# Design review of a nanobody against a Streptomycetaceae anti-sigma factor antagonist

The target was an anti-sigma factor antagonist from Streptomycetaceae.

Target sequence: MDRGTVGSTNRGRLRVGVRTVGHSEVLTPAGELDHHTADLLREPLEEAIAQGRTRLVVDCSELEFCDSTGLNVLLGARLKAEEVGGTVHLVAMQPVVARVFEITGAEAVFTLHDSLDTALCD

Starting nanobody sequence: EVQLVESGGGLVQPGGSLTLSCAASGSIDDVDFIAWYRQAPGKKRELVAGIISGFFSRYADSVKGRFTISRDNAKNSVYLQMNSLRAEDTAVYYCAVFDLRVPDYIHWGQGTLVTVSS

Predicted starting complex, target first:
């Protein structure tokens, strides 16, 4: 029997999928966004902006944890995107992550969607 | 563990200014959310302003343009500059530090009273 529980060792790990859908660049973080993993999301966000992508969609449906370091990554991406006329959309936040945005009031500075379909039609 | 001490409260006339200070006795992580809340008699405690490292700051709509939150990491302190004070700003003001990695983990100060009265 393998230790098929290796997934539990990903508590500080994050995977980020990136794909282009129409005019949107969709980034899908899965796992925990914190001080150990922040660069795994920061780098592709900044690369997309540097390549001229102006509509960034972060699909948070598999994001299980986000601390203030993770929030800073998203806020920084928003600021950089706005400098070039772009936008950052957040999709499908789980309750534990949504609480971080509620406590800080950060939800007021993002465009939020319940589903990816809604974000892509915007 | 962090202990927070607020100071700078007092009596001020409408239109006046005050600067509140929040000194921490322990280290404040530069990624923590640090905020000022206020509680007027008979009302719920409400967020006034908050700050995270990386230059994010957040204000209640009722104080935007009048209050400014700032942080001095070298002094381990957070400040609230309050300008153009109004009677409705009268409240006990609290400093709070949130460790967002631990749900519901909040350190509160003891509070400092601000009274705006003619």
């Amino acid at each position: 029997m393998d230790r098929g529980t290796v997934g539990s060792t990903n508590r500080g790990r994050l995977r980020v999928g990136v794909r282009t859908v129409g005019h949107s660049e969709v980034l899908t973080p899965a796992g925990e966004l914190d001080h150990h993993t922040a660069d795994l999301l920061r780098e592709p966000l900044e690369e997309a902006i540097a390549q001229g992508r102006t509509r960034l969609v972060v699909d948070c449906s598999e994001l299980e944890f986000c601390d203030s370091t993770g929030l800073n990554v998203l806020l920084g991406a928003r600021l950089k995107a706005e400098e070039v006329g772009g936008t950052v959309h957040l999709v499908a936040m789980q309750p534990v992550v949504a609480r971080v945005f509620e406590i800080t009031g950060a939800e007021a500075v993002f465009t939020l969607h319940d589903s990816l379909d809604t974000a892509l039609c915007d | 563990e962090v202990q927070l001490v607020e100071s700078g409260g007092g009596l001020v006339q409408p239109g006046g200014s005050l600067t509140l200070s929040c000194a921490a006795s322990g280290s404040i992580d530069d990624v923590d959310f640090i905020a000022w809340y206020r509680q007027a008699p008979g009302k719920k405690r409400e967020l006034v302003a908050g700050i995270i490292s990386g230059f994010f700051s957040r204000y209640a709509d009722s104080v935007k343009g009048r209050f400014t939150i700032s942080r001095d990491n070298a002094k381990n302190s957070v400040y609230l500059q309050m300008n153009s004070l109004r009677a409705e700003d009268t409240a006990v003001y609290y400093c709070a530090v949130f460790d967002l990695r631990v749900p519901d983990y909040i350190h509160w100060g003891q509070g400092t009273l601000v009274t705006v009265s003619s």

Nothing was measured in an assay; all structures and effects on binding were predicted by a model.

## The binder's CDR loops

The first mutant combined R58E in CDR2 with P103E in CDR3 (numbering is sequential along each chain). The starting design could not be placed reliably on the target, so its residues had no assignable contacts. Predicted affinity decreased relative to the start, which remained the running best. The mutant's placement was also uncertain, leaving no structural explanation.

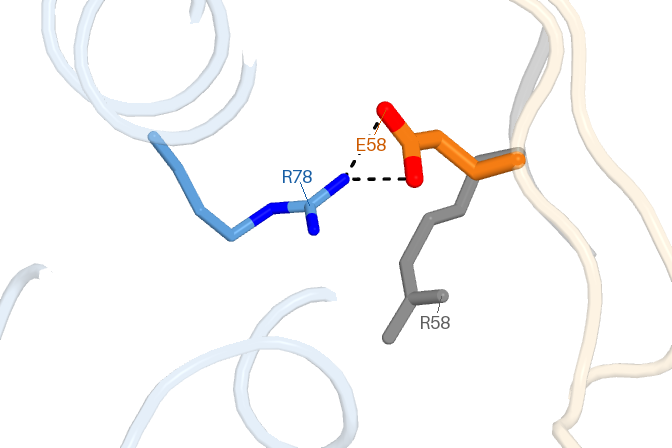
R58E is shown with target Arg78, the old binder laid onto the new pose, with the old side chain gray, the new one orange and target residues blue. Throughout, dashed lines are the polar contacts of just the one model drawn; some don't hold up in repeat predictions, and the text doesn't count them.

V31I and F33A enlarged one CDR1 side chain and removed the aromatic ring of another, neither with known partners. Computed binding came out weaker than for the running best. No dependable pose emerged to show which mutation was responsible.

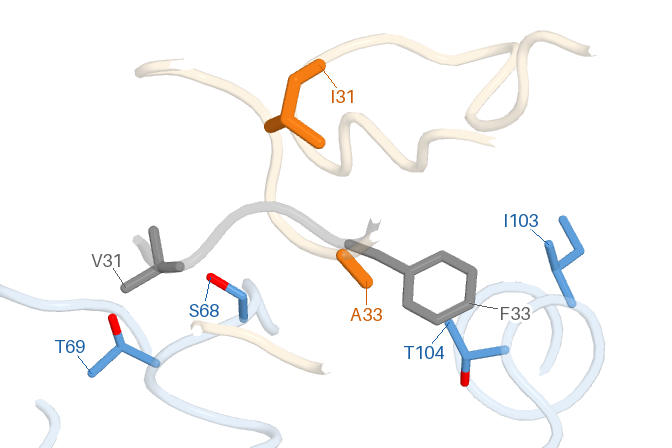
V31I and F33A are shown with target Ser68, Thr69, Ile103 and Thr104.

V31H and I52R replaced branched hydrophobic residues in CDR1 and CDR2, their contacts likewise undefined, with a polar and a charged one. Against the target, this variant was predicted to perform worse than the running best. Its docking was too uncertain to suggest why.

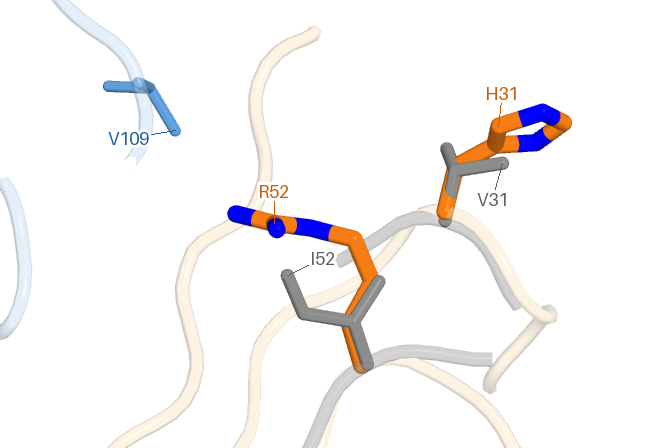
V31H and I52R are shown with target Val109, the old binder laid onto the new pose.

D104G removed an acidic CDR3 side chain that had no established partner at this stage. In the model, the mutant looked like a step backward, still without a settled pose. Either the lost charge or the added flexibility of glycine could have been the cause.

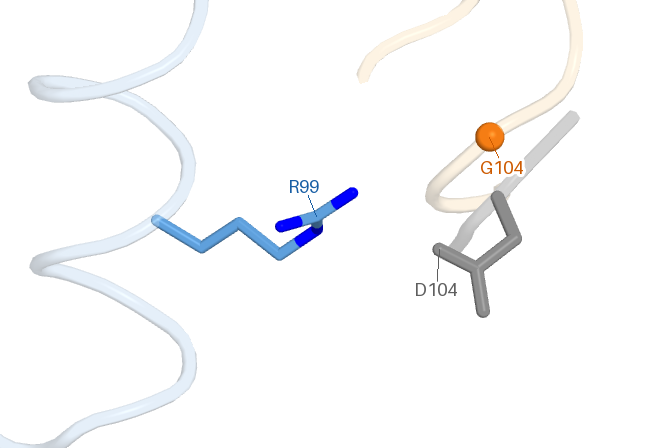
D104G is shown with target Arg99.

V31Y and G54N added an aromatic ring to CDR1 and an amide to CDR2, again at positions with unknown contacts. Predicted affinity roughly matched the running best. The binding mode stayed unresolved, and the starting design was retained.

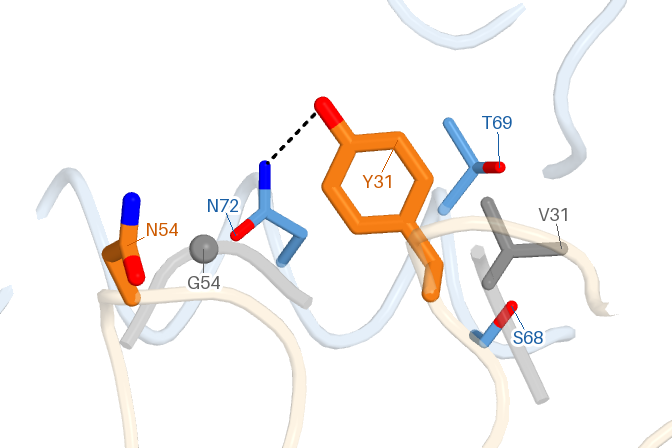
V31Y and G54N are shown with target Ser68, Thr69 and Asn72.

D99N and L100F neutralized one CDR3 residue and made its neighbor aromatic; neither original had contacts that could be trusted. Computed binding came out far stronger, and this mutant became the running best. The nanobody now had a credible pose, with its Phe100 against target Phe65, Asp67, Val100, Ile103 and Thr104, while its Asn99 made no persistent contact. The larger ring plausibly anchored the loop on this mostly nonpolar patch, although removing the charge may also have helped, and the mutations were never separated.

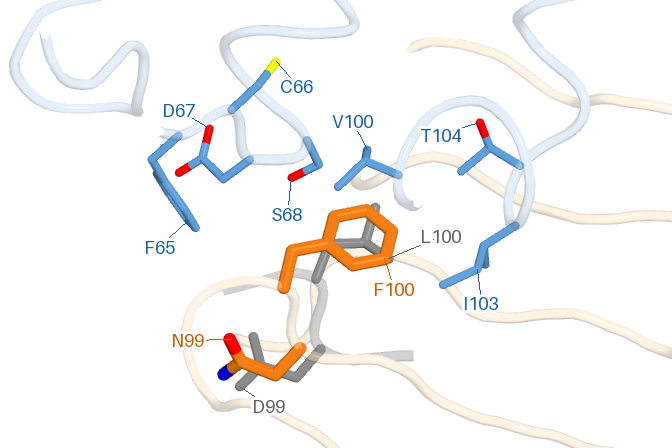
D99N and L100F are shown with target Phe65, Asp67, Val100, Ile103 and Thr104, among others.

F33A and F98H altered two binder rings: Phe33, which lay against target Ile103 and Thr104, and Phe98, which also met Ile103. The variant was predicted to perform far worse than the running best. It no longer docked convincingly, suggesting that one or both rings held the binder in place by covering this hydrophobic stretch of helix.

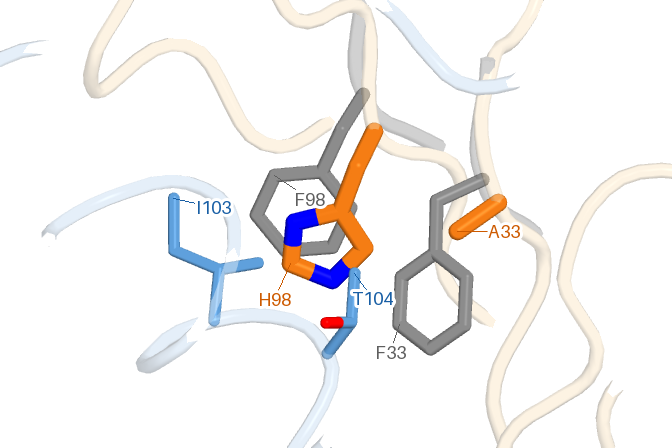
F33A and F98H are shown with target Ile103 and Thr104.

## CDR2 and the surface around target Asn72

F55L and V102Q replaced binder Phe55, which only grazed target Asn72, and binder Val102, which had no stable partner. The mutant looked like an improvement in the model, and both mutations were carried forward. Binder Leu55 now rested against Asn72, Gln102 stayed free of the target, and Phe100 lost its contact with target Phe65. Leucine may have fitted beside the helix more easily than a rigid ring, but the gain could not be assigned to either mutation alone.

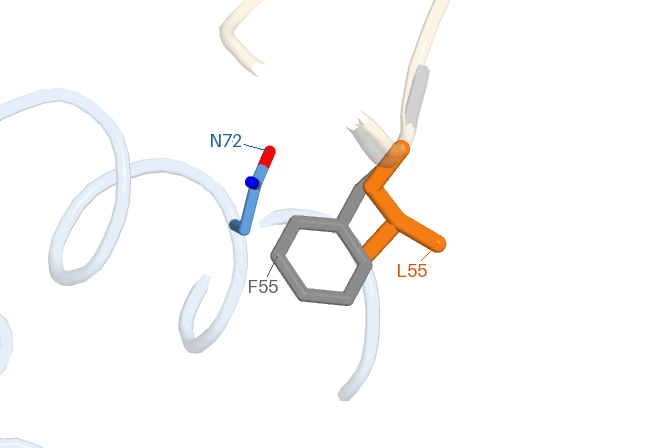
F55L is shown with target Asn72.

S53L and L55T both concerned target Asn72, which formed a hydrogen bond with the backbone of binder Ser53 and touched binder Leu55. Predicted affinity was about level with the running best, which stayed in place. The hydrogen bond survived, as a backbone interaction can when the side chain changes, while the shorter Thr55 only brushed the asparagine. Close packing at binder position 55 thus seemed dispensable, unless Leu53 compensated.

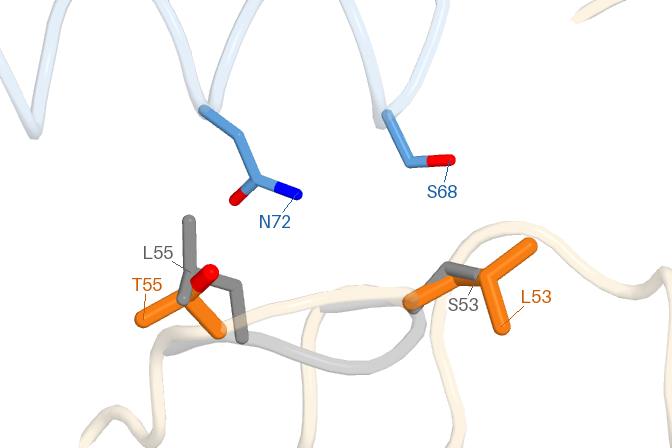
S53L and L55T are shown with target Ser68 and Asn72.

I52L moved the branch point of a binder side chain nestled among target Ser68, Leu71 and Thr104. Modelled binding came out about equal to the running best, and isoleucine was kept. The leucine still met target Ser68 and Leu71 and traded Thr104 for Asn72, so the site appeared to accept either shape at this size and hydrophobicity.

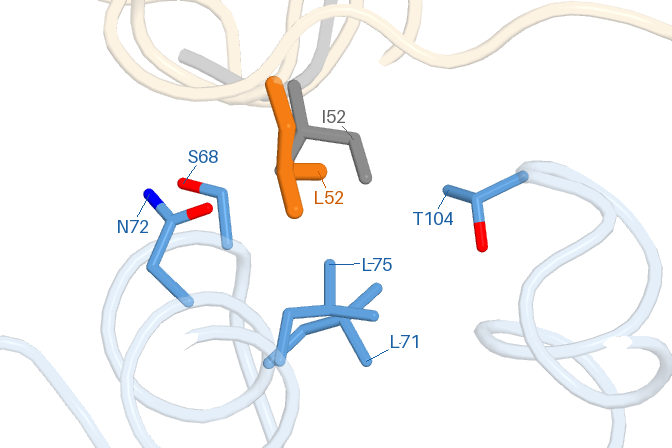
I52L is shown with target Ser68, Leu71, Asn72, Leu75 and Thr104.

## CDR1 and the surface around target Ser68 and Thr104

D32H was paired with L55N. Binder Asp32 had sat against target Ser68, hydrogen bonding to both its backbone and its side chain despite the nearby negative charge of target Asp67; binder Leu55 had touched target Asn72. The variant was predicted to perform worse than the running best.

Its His32 scarcely reached Ser68, and its Asn55 held no lasting contact. Binder Asp30 gained backbone hydrogen bonds to Ser68 but itself came close to Asp67. Binder Tyr37 lost its hydrogen bond to the target Ile103 backbone, and binder Phe56 left target Asn72 and Gly76. Losing the Asp32 bonds was a likely cost, though L55N may have contributed.

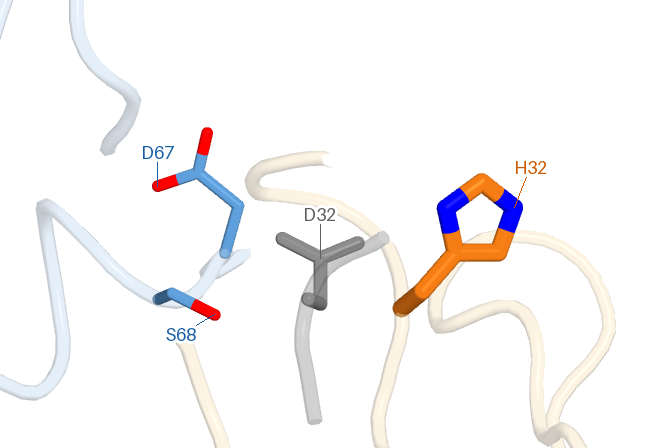
D32H is shown with target Asp67 and Ser68.

F33A and R58N removed the binder ring over target Ile103 and Thr104 and replaced the arginine that hydrogen bonded to the backbone of target Thr104 and Gly105. In the prediction, the mutant looked like a large step backward, and it had no reliable pose. Asparagine was probably too short to reach the same backbone. Every mutant containing F33A had fared worse, which implicated the ring without isolating it.

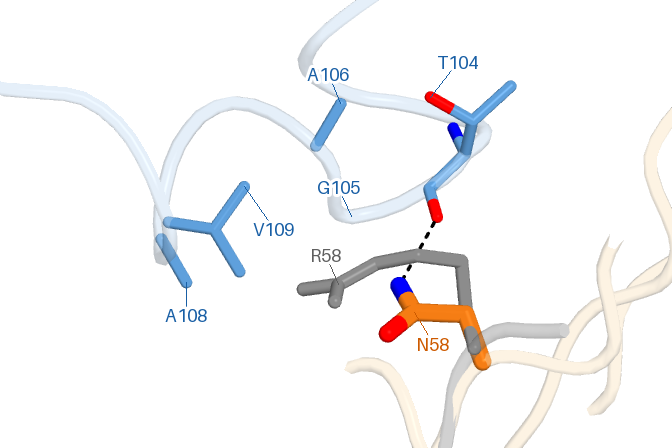
R58N is shown with target Thr104, Gly105, Ala106, Ala108 and Val109.

D29S and D30S removed two CDR1 charges that had no regular contact with the target. Computed affinity approximately matched the running best, and the pair was not adopted. The serines did not engage the target either, consistent with both positions lying outside the interface.

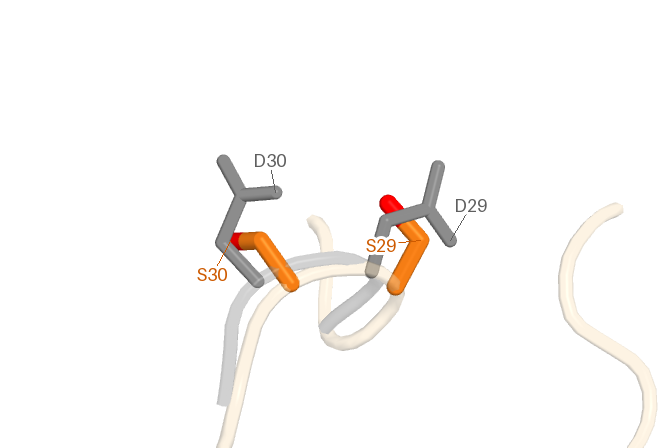
D29S and D30S are shown with no target residue near enough to draw.

D32L, on its own, put a nonpolar side chain in place of the binder aspartate that bonded to target Ser68 near target Asp67. Predicted binding came out far weaker than for the running best. The pose shifted, and binder Leu32 settled on target Val100 and Thr104. Binder Leu55 reached target Leu75, and binder Phe56 exchanged target Asn72 for Gly105 and Ala106. Meanwhile, binder Ile52 left Ser68 and binder Tyr37 lost its bond to the target backbone. The aspartate's hydrogen bonds apparently helped set the nanobody's position, and were worth more than new packing or relief from charge repulsion.

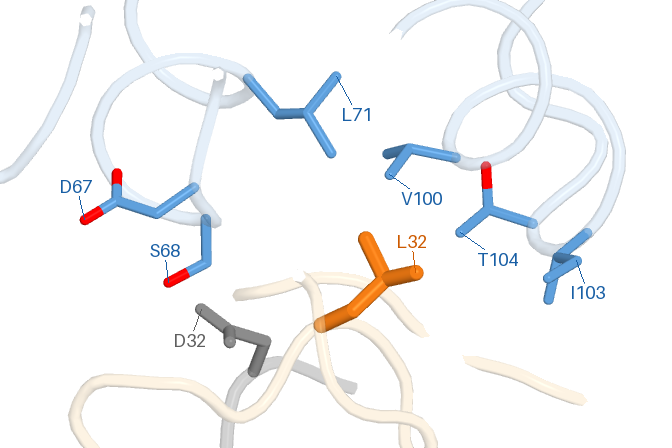
D32L is shown with target Asp67, Ser68, Leu71, Val100, Ile103 and Thr104.

F33N and I52H made two hydrophobic binder residues polar. Phe33 had covered target Ile103 and Thr104, and Ile52 had met target Ser68, Leu71 and Thr104. Against the target, the modelled variant performed worse than the running best.

In a shifted pose, its Asn33 kept only Thr104, while its His52 retained Ser68 and Leu71 and hydrogen bonded to target Asn72. Binder Phe56 and Arg58 found new contacts along target Ile103 to Gly105, but binder Asp32 and Tyr37 lost their bonds to the target backbone. The new interactions seemed a poor exchange for nonpolar coverage, though each mutation's share was unknown.

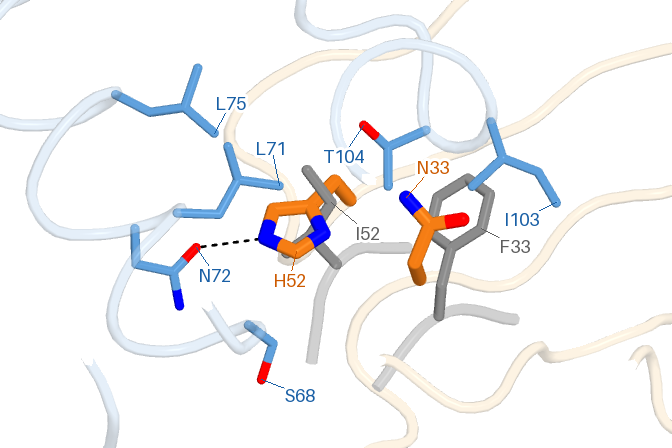
F33N and I52H are shown with target Ser68, Leu71, Asn72, Leu75, Ile103 and Thr104.

## CDR3 and CDR2 along the target helices

F98W enlarged the binder ring that leaned on target Ile103. As modelled, the mutant looked like a step backward. Its Trp98 kept that contact and added target Arg99, and its Phe100 regained target Phe65. These gains did not explain the result, though the bulkier indole may have been harder to accommodate.

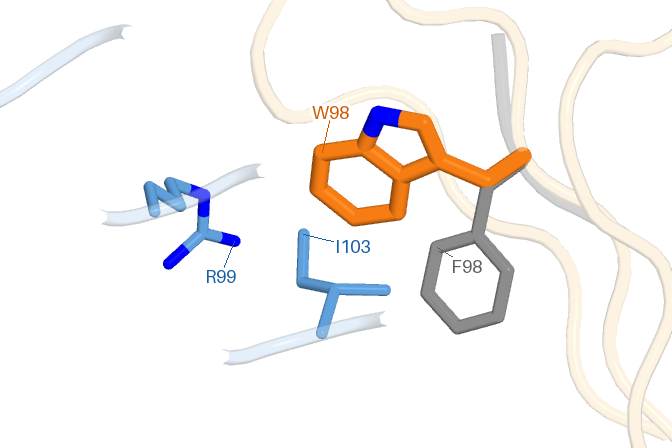
F98W is shown with target Arg99 and Ile103.

I52Q placed an amide where the binder's isoleucine had contacted target Ser68, Leu71 and Thr104. Predicted affinity decreased sharply relative to the running best. The glutamine kept only Leu71 of those partners and hydrogen bonded to target Asn72. Binder Arg58 gained target Ala106, while binder Asp32 lost its bond to the Ser68 backbone. Since leucine was tolerated and the mutants carrying arginine or histidine also fared worse, this position probably needed a nonpolar side chain.

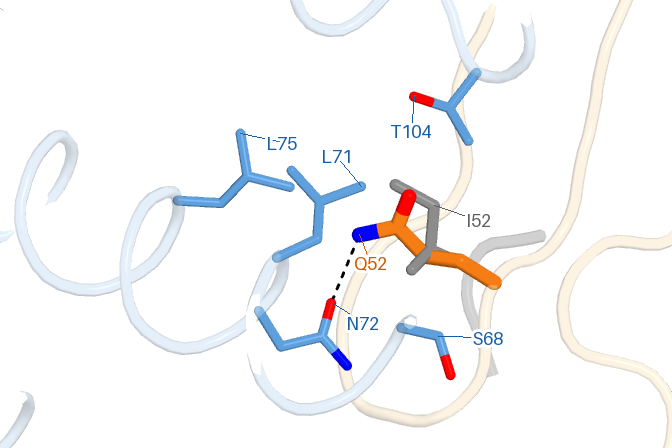
I52Q is shown with target Ser68, Leu71, Asn72, Leu75 and Thr104.

G54S added a small side chain to a CDR2 glycine that had no sustained target contact. Computed binding came out stronger, and the mutant became the running best. The serine itself still did not engage the target, but its neighbors changed: binder Ser53 gained a hydrogen bond to target Asn72, Leu55 reached target Leu75, and Phe56 traded target Asn72 for Thr104. Binder Ile52 lost target Leu71, and binder Tyr37 lost its bond to target Ile103. The benefit was probably indirect, with serine favoring a better-fitting loop shape. G54N had shown no gain, but it was tried with V31Y on a design without a settled pose.

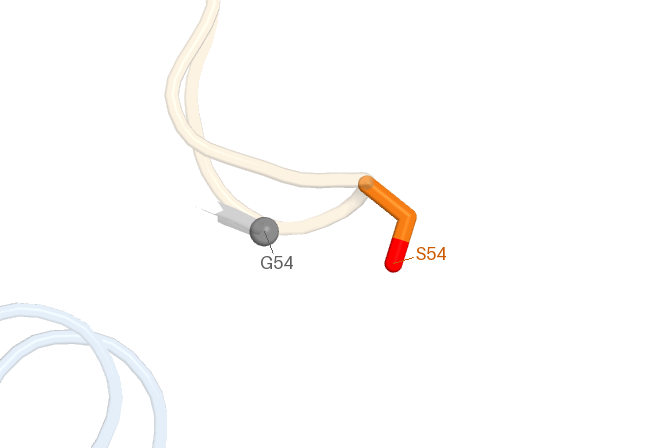
G54S is shown with the old binder laid onto the new pose and no target residue near enough to draw.

## The whole interface

The best design overall carried G54S, F55L, D99N, L100F and V102Q. It was predicted to bind far better than the start, with a confidently modelled interface.

Final nanobody sequence: EVQLVESGGGLVQPGGSLTLSCAASGSIDDVDFIAWYRQAPGKKRELVAGIISSLFSRYADSVKGRFTISRDNAKNSVYLQMNSLRAEDTAVYYCAVFNFRQPDYIHWGQGTLVTVSS

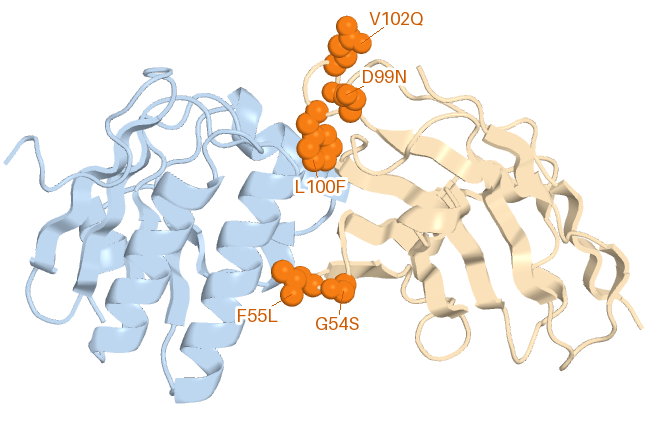
The final complex is shown with the target pale blue, the binder pale orange and the side chains that differ from the start as orange spheres.

The predictions favored aromatic cover for the target patch formed by Phe65, Val100, Ile103 and Thr104, supplied by phenylalanines at binder positions 33, 98 and 100, although most of that evidence came from paired mutations. They also favored binder Asp32 for hydrogen bonding to target Ser68, isoleucine or leucine at binder position 52, and serine over glycine at 54. Binder positions 29 and 30 appeared tolerant, as did 53 and 55 for the leucine and threonine tried together.

Around this core, binder Phe56 lay on target Leu75, Thr104 and Ala106, and binder Arg58 on target Gly105. Binder Arg101 formed salt bridges with target Glu32 and Asp34 despite nearby target Arg13, but was never varied. Binder Asp104 paired with target Arg99, which may explain the earlier cost of D104G.

On these predictions, the changes to avoid were stripping the binder's rings at 33 or 98, enlarging 98 to tryptophan, replacing Asp32 with leucine or histidine, and making position 52 polar, even in return for a new hydrogen bond.